# A helical minibinder against a MerR-type protein

A glutamine stands out among the leucines, isoleucines and phenylalanines of this site, offering a polar amide on a largely nonpolar helical surface. It belongs to the target, an HTH merR-type domain-containing protein from Bacillaceae, which is paired here with a two-helix minibinder of 74 residues. All structures and binding outcomes below are computed, not measured.

Target sequence: MDKTESPGLENLDNNQDTNLDEAFTIKEVANFIDETPNVVRNWFKELRDYIPHEKNSSGYNVYRKDGIERFKEIKALHRQQGWSMRQIGHYFATGGESFKPEPEKSAGELLAEEIRGLREEISALRQENKEIKEHLANQEKFNLSLMERLQQAERGTIERDRLLMESLNETREAKKLMAATNERLDKNLDDKPDNGSPEQKKGFFARLFGM

Starting binder: SLLSEEEREGIRELIRWFRDIREAKRRQIAIDRFLAAATGDPGDREQFERQIAFIESSDRKTARVIARLEALLA

Computed backbone of the complex, before any changes:
């Protein structure tokens, strides 16, 4: 058959047949799902009750195909959808019918947690947007320099010069849009105390949700 | 619903502001791609490609924030 190097590292002797009963160590599982052993070990510690496993003759935890598939599912929920181990555990505990843990938290508590998570992510995005604004300023300088270099090396066509000028105008418009939006976000999301009034202004989420 | 109509309107306004930021990021990416193609200098091209990757990552995070805000309104 095709016995070339198609089984690269999997070309070892361990794939003679499908071997659905083969059990793997946590290190082998980590390799299969492209994670470090420490990460997979932490996931097992947090989600043990939901991960099929057994002990080998030496007392180590080993995992069969169903366990490996559960680790793949955990990876997808955590890495692709951003779920915490607690959220994943709640999802498994409810058979996939609820994202939120019903027995321990009210709808109001879940809303408050979501709002807090949004505030944190928005804060990080505001910092990234400041970096992008700085890139726009540097891009204006680069565009002008590129136009000069092209004119010096060879005479640019009227069409090329028009396209570069249009790029500069679009950069200026993007900078205006980013700056205006960042200012509105700063004005509405910052809850900084000022000496301007006895009652401190509260941020957008504090004003809307009383937090 | 746990959200008042005033609160829902505030969230809608916030969504509109983040959509404006996405438009600015998309414009920046388009410009960076044009300049990367126009330069001819491999160093310049590599720098623009790094900038594009950063902005694309930031835009995906912005889209996720919008989706989470929209879920509050559902």
């Amino acid at each position: 058959m095709d016995k070339t190097e198609s089984p690269g590292l999997e070309n070892l002797d361990n794939n003679q047949d499908t071997n659905l009963d083969e059990a793997f160590t946590i290190k082998e599982v980590a390799n299969f799902i492209d994670e470090t052993p420490n990460v997979v070990r932490n996931w097992f510690k947090e989600l043990r009750d939901y991960i099929p496993h057994e002990k080998n003759s030496s007392g180590y935890n080993v995992y069969r195909k169903d366990g490996i598939e559960r680790f793949k599912e955990i990876k997808a929920l955590h890495r692709q959808q951003g779920w915490s181990m607690r959220q994943i555990g709640h999802y498994f505990a409810t058979g996939g019918e609820s994202f939120k843990p019903e027995p321990e938290k009210s709808a109001g508590e879940l809303l408050a947690e979501e709002i807090r998570g949004l505030r944190e992510e928005i804060s990080a995005l505001r910092q990234e947007n400041k970096e992008i604004k700085e890139h726009l300023a540097n891009q204006e300088k680069f565009n002008l320099s590129l136009m000069e270099r092209l004119q010096q090396a060879e005479r640019g066509t009227i069409e090329r010069d028009r396209l570069l000028m249009e790029s500069l105008n679009e950069t200026r418009e993007a900078k205006k849009l980013m700056a205006a939006t960042n200012e509105r976000l700063d004005k509405n999301l910052d809850d900084k105390p000022d000496n301007g009034s006895p009652e401190q202004k509260k941020g957008f989420f504090a004003r809307l949700f009383g937090m | 619903s746990l959200l008042s109509e005033e609160e829902r309107e505030g969230i809608r306004e916030l969504i509109r502001w983040f959509r404006d930021i996405r438009e600015a990021k998309r414009r920046q990416i388009a410009i960076d791609r044009f300049l990367a193609a126009a330069t001819g200098d491999p160093g310049d091209r590599e720098q623009f490609e790094r900038q594009i990757a950063f902005i694309e990552s930031s835009d995906r995070k912005t889209a996720r924030v919008i989706a989470r805000l929209e879920a509050l309104l559902a």

That glutamine, Q139, meets binder residues Q28, D32 and L35. Throughout, residues numbered above 100 are the target's and the rest are the binder's. Each mutant is made from, and compared with, the reference: the best design so far.

## 1. E7L and L69F

E7, in helix 1, rests against L208 and F209, while L69, in helix 2, meets L118. Engineered into the reference, these swaps loosen predicted binding.

L7 trades F209 for M211 and F69 adds I122 and F205, but I21, E23 and F34 lose contacts. The new packing may unsettle helix 1, though neither swap can be blamed alone.

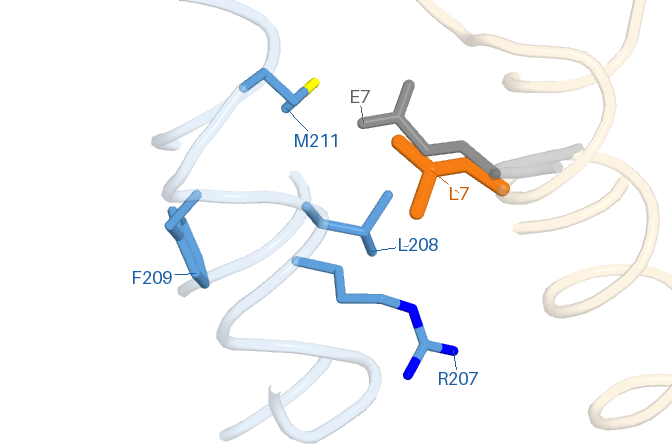
E7L beside target L208, F209 and M211, with the old side chain gray, the new one orange and target residues blue. In every panel, a dashed line is a polar contact in that particular model; the text goes by what most predictions agree on, which may be fewer bonds.

## 2. L3Y and R27W

L3, in the opening loop, grazes L111 and F209; R27, in helix 1, forms a salt bridge with E170. The predicted call is far worse.

The model cannot place this mutant reliably, so there are no contacts to explain the drop.

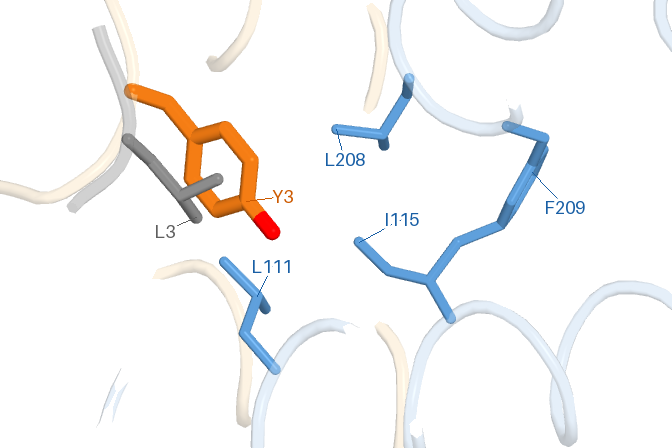
L3Y with target L111, I115, L208 and F209.

## 3. K25L and R64H

K25, in helix 1, hydrogen-bonds to N129 and lies against I132 and M178; R64, in helix 2, pairs with E121. The swaps weaken modelled binding.

L25 keeps only I132, and H64 scarcely reaches E121. Each shorter side chain gives up a polar interaction, and either loss could be responsible.

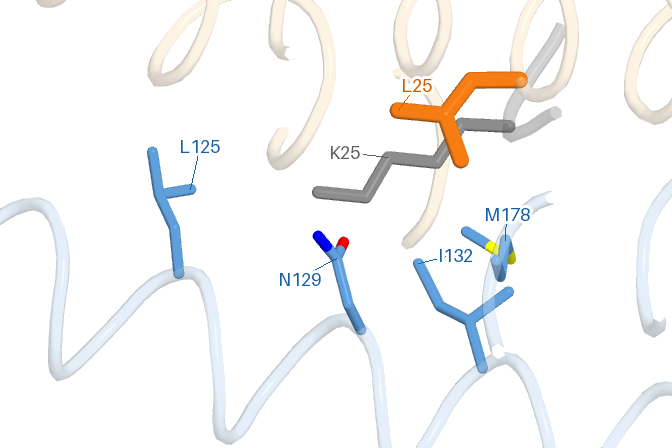
K25L with target N129, I132 and M178.

## 4. Q28L and I31V

In helix 1, Q28 touches L136 and hydrogen-bonds to Q139, while I31 meets E170 and T171. The prediction is enhanced binding, and both swaps enter the reference.

L28 retains L136 and bonds to Q139 through the backbone, while V31 turns to Q139 and S167. R27, L35 and T39 gain contacts, suggesting that the pair lets the helix settle closer.

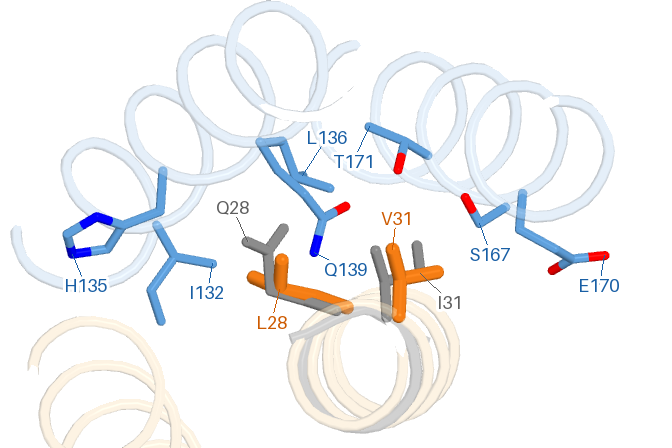
Q28L and I31V with target L136, Q139, S167, E170 and T171.

## 5. E13Q

E13, in helix 1, has no lasting target contact. Built into the reference, E13Q preserves predicted binding and is not kept.

Q13 also finds no partner, which probably makes the charge here unimportant.

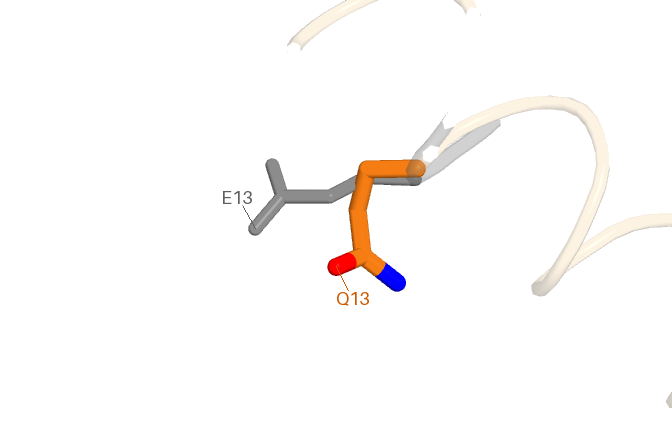
E13Q, with no target residue near enough to draw.

## 6. F34L

F34, late in helix 1, covers L163, L164 and S167. The computed verdict is worse.

L34 loses L164 and only brushes the others. Leucine is hydrophobic too, but apparently lacks the reach and breadth of the ring.

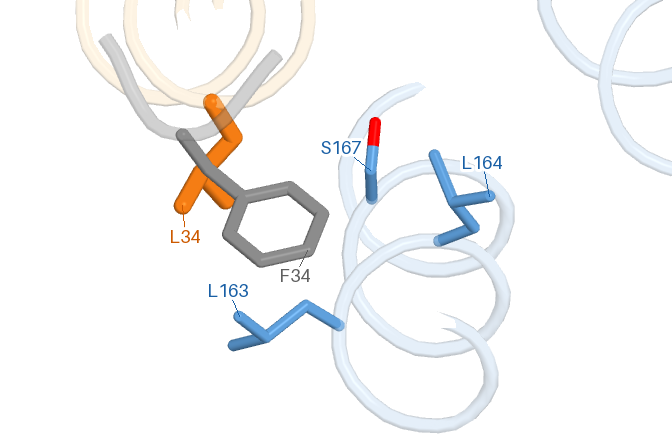
F34L with target L163, L164 and S167.

## 7. E7Q

In the current reference, E7 touches only L208. E7Q strengthens predicted binding and is carried forward.

Q7 lies against L208 and F209 and hydrogen-bonds to the L208 backbone. An amide can donate a hydrogen bond where a carboxylate cannot, a likely source of the gain.

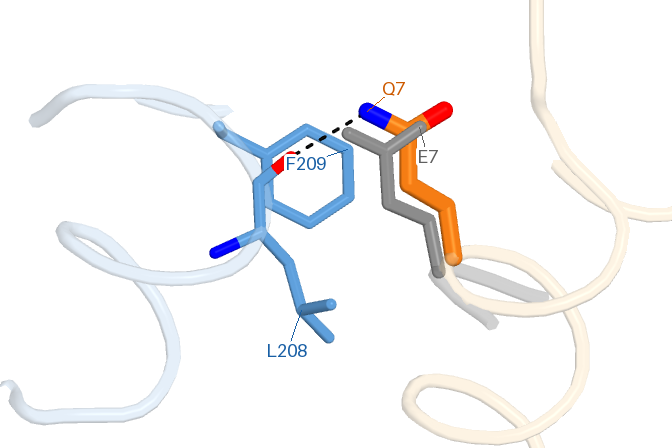
E7Q with target L208 and F209.

## 8. A38R

A38, at the end of helix 1, makes glancing contact with L146. The prediction is greatly reduced binding.

R38 merely skims L150, and contacts shift along the helix, with L14 losing L189 and L28 its bond to Q139. An unpaired charge among leucines may be costly, though the contacts hardly explain so large a drop.

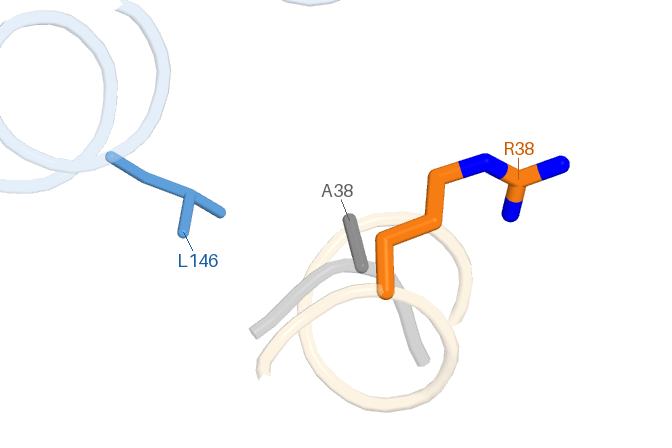
A38R with target L146.

## 9. K61V

K61, in helix 2, runs along L125 and forms a salt bridge with E128. Placed in the reference, K61V loosens modelled binding.

V61 touches E121 and L125 but loses E128. Lysine probably suits this spot because its stem covers leucine while its tip pairs with glutamate.

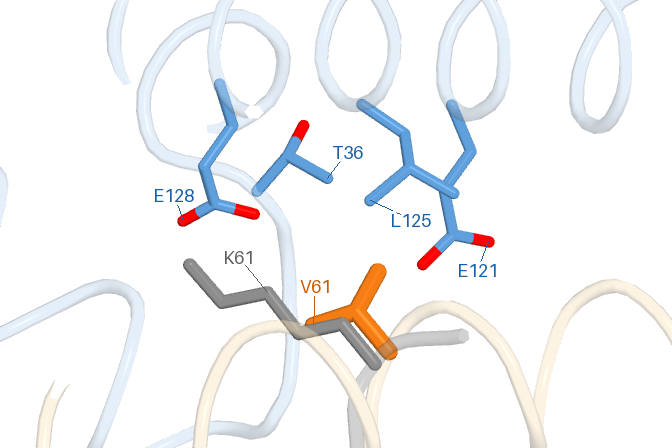
K61V with target E121, L125 and E128.

## 10. Q51N and R68K

In helix 2, Q51 leans on H135, while R68 crosses L118 and forms salt bridges with E114 and E121. The predicted call is worse.

N51 hardly reaches H135, K68 loses E114, and L35 leaves Q139 and N143. Both swaps conserve chemistry but shorten reach, which may account for the loss.

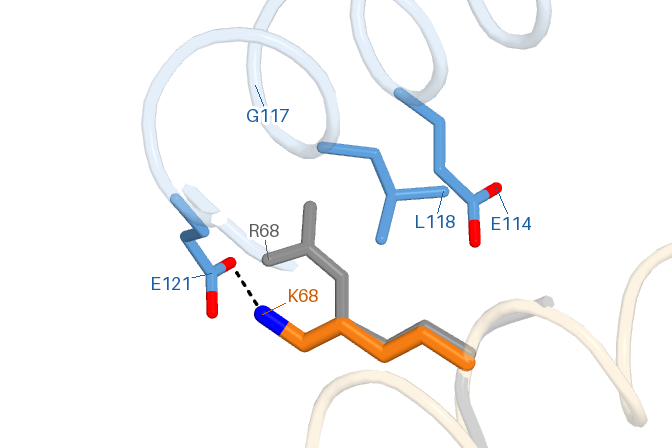
R68K with target E114, L118 and E121.

## 11. D32N and F34I

D32, in helix 1, hydrogen-bonds to Q139, and F34 spans L163, L164 and S167. Together the swaps weaken computed binding.

N32 loses the hydrogen bond, and I34 retains only S167. Removing the ring probably hurts, as in mutant 6; the share due to D32N is unknown.

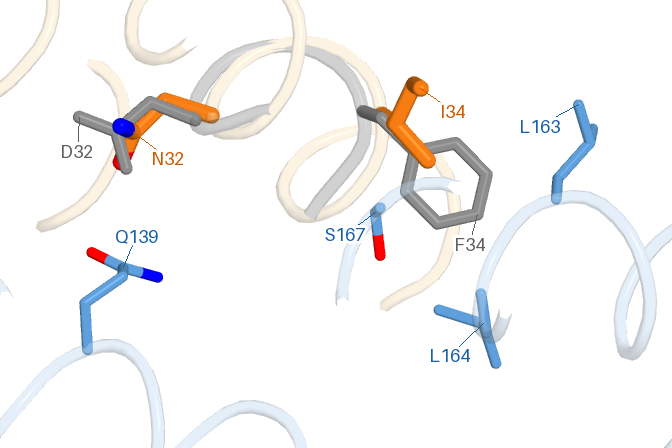
D32N and F34I with target Q139, L163, L164 and S167.

## 12. F48L and R68K

F48, in helix 2, meets F142, while R68 engages E114, L118 and E121. The prediction is essentially unchanged binding, so the reference stands.

L48 still meets F142, K68 again loses E114, and L28 gains T171 and A174. This casts suspicion on Q51N in mutant 10, unless F48L offsets a cost of R68K here.

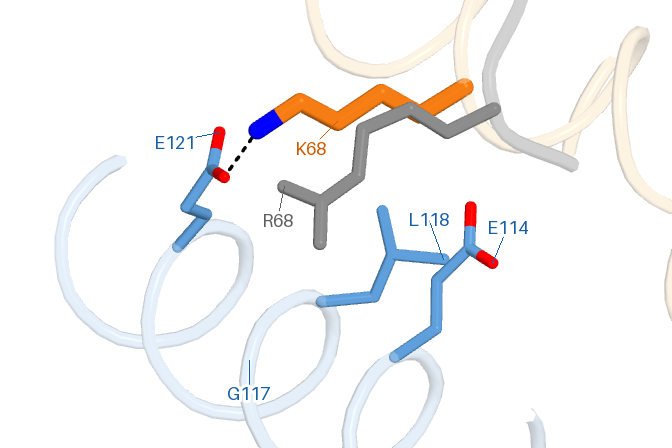
R68K with target E114, G117, L118 and E121.

## 13. Q7D and R27I

Q7 bonds to the L208 backbone and touches F209; R27 pairs with E170 and meets A174. Introduced into the reference, the swaps loosen predicted binding.

D7 moves to F204 and a salt bridge with R207, while L3, E6 and L14 lose contacts. I27 touches E170 and A174 without any charge pairing. The new bridge apparently does not repay these losses.

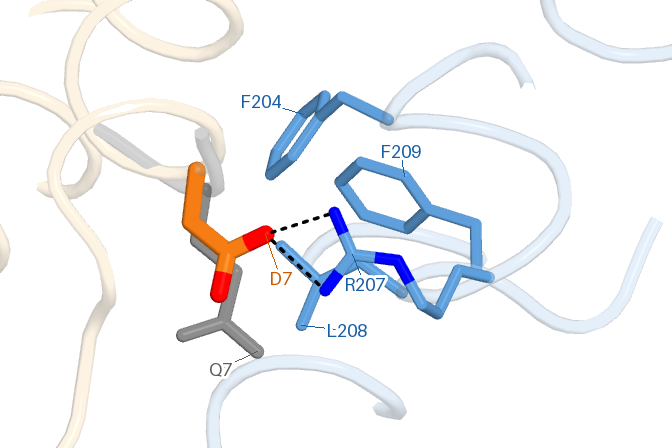
Q7D with target F204, R207, L208 and F209.

## 14. E13L and D20N

E13 has no stable partner, and D20, also in helix 1, lies against L177 and T181. The computed call is no real difference, and neither swap is kept.

L13 stays free and N20 keeps the same neighbours, suggesting that this packing needs no charge.

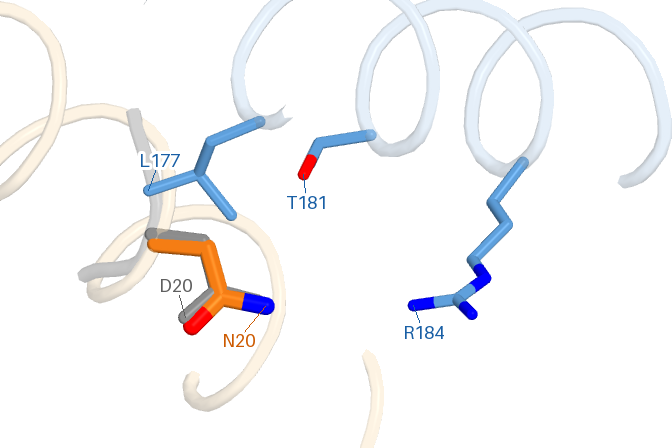
D20N with target L177, T181 and R184.

## 15. E23S and T39Y

E23, in helix 1, rests on L177; T39, in the connecting loop, grazes F142 and L146. The pair weakens modelled binding.

Y39 reaches L146, L150 and R160, but S23 nearly loses L177, L35 leaves N143, and D44 leaves F142. Either the trimmed side chain or a loop displaced by tyrosine could be responsible.

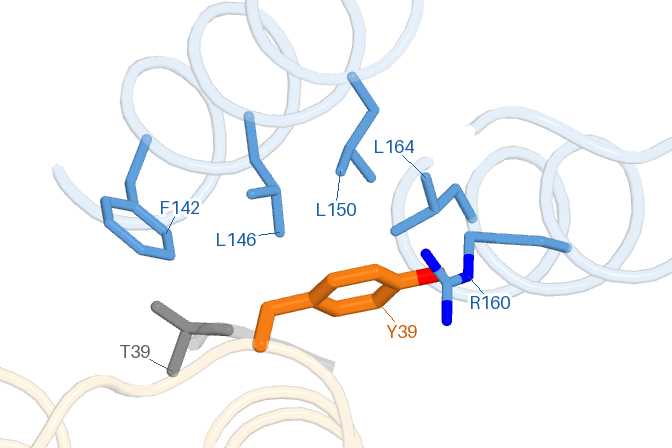
T39Y with target F142, L146, L150 and R160.

## 16. E13Q and A38M

E13 remains without a partner, and A38 only brushes L146. The prediction is enhanced binding, and both swaps are kept.

Q13 makes no lasting contact, whereas M38 settles against R160 and L164. Since E13Q alone is neutral in mutant 5, methionine probably supplies the gain. Flexible and uncharged, it seems to fill space that alanine cannot reach and arginine does not suit.

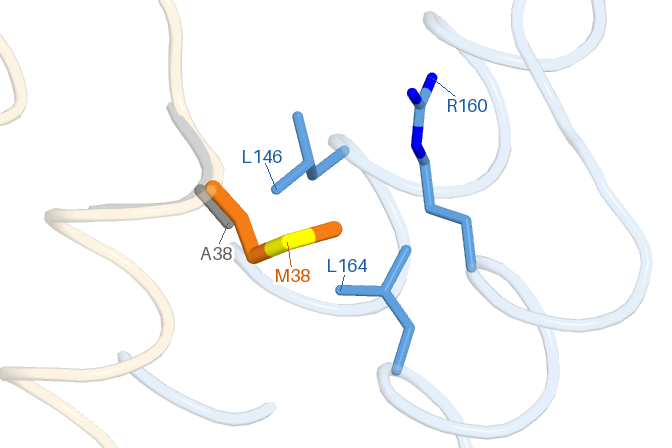
A38M with target L146, R160 and L164.

## What the target wants

Mutant 16 is the best design overall. It carries E7Q, E13Q, Q28L, I31V and A38M, has a confidently modelled interface, and is predicted to bind far better than the start.

Final binder: SLLSEEQREGIRQLIRWFRDIREAKRRLIAVDRFLAAMTGDPGDREQFERQIAFIESSDRKTARVIARLEALLA

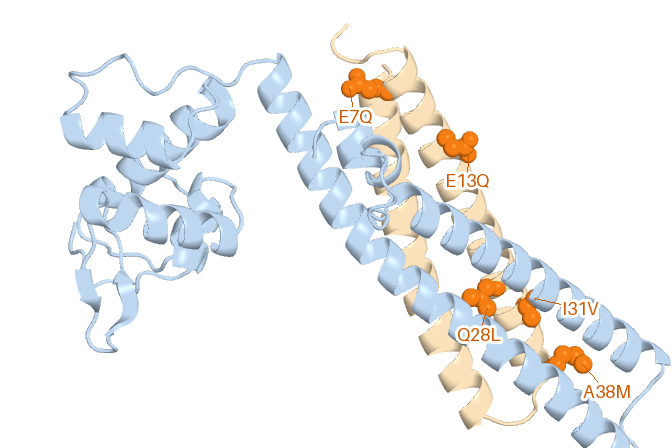
The final complex, with the target pale blue, the binder pale orange and side chains that differ from the start as orange spheres.

The predictions favor nonpolar side chains late in helix 1: L28 and V31 together near Q139, an aromatic ring at 34 over L163 and L164, and methionine at 38. W17, F18 and I21 supply further packing, although no swap tests them.

They also favor polar residues that reach their partners, most clearly glutamine at 7 for the L208 backbone and lysine at 61 for E128. The case for keeping K25, R27, D32, Q51 and R64 rests only on paired swaps. Position 13 appears tolerant, as do 20, 48 and 68 in certain conservative combinations.

The predictions argue against arginine at 38, smaller aliphatic residues at 34 and valine at 61. They also counsel caution with added bulk at 3, 39 and 69, since a new local contact may come with losses elsewhere along the interface.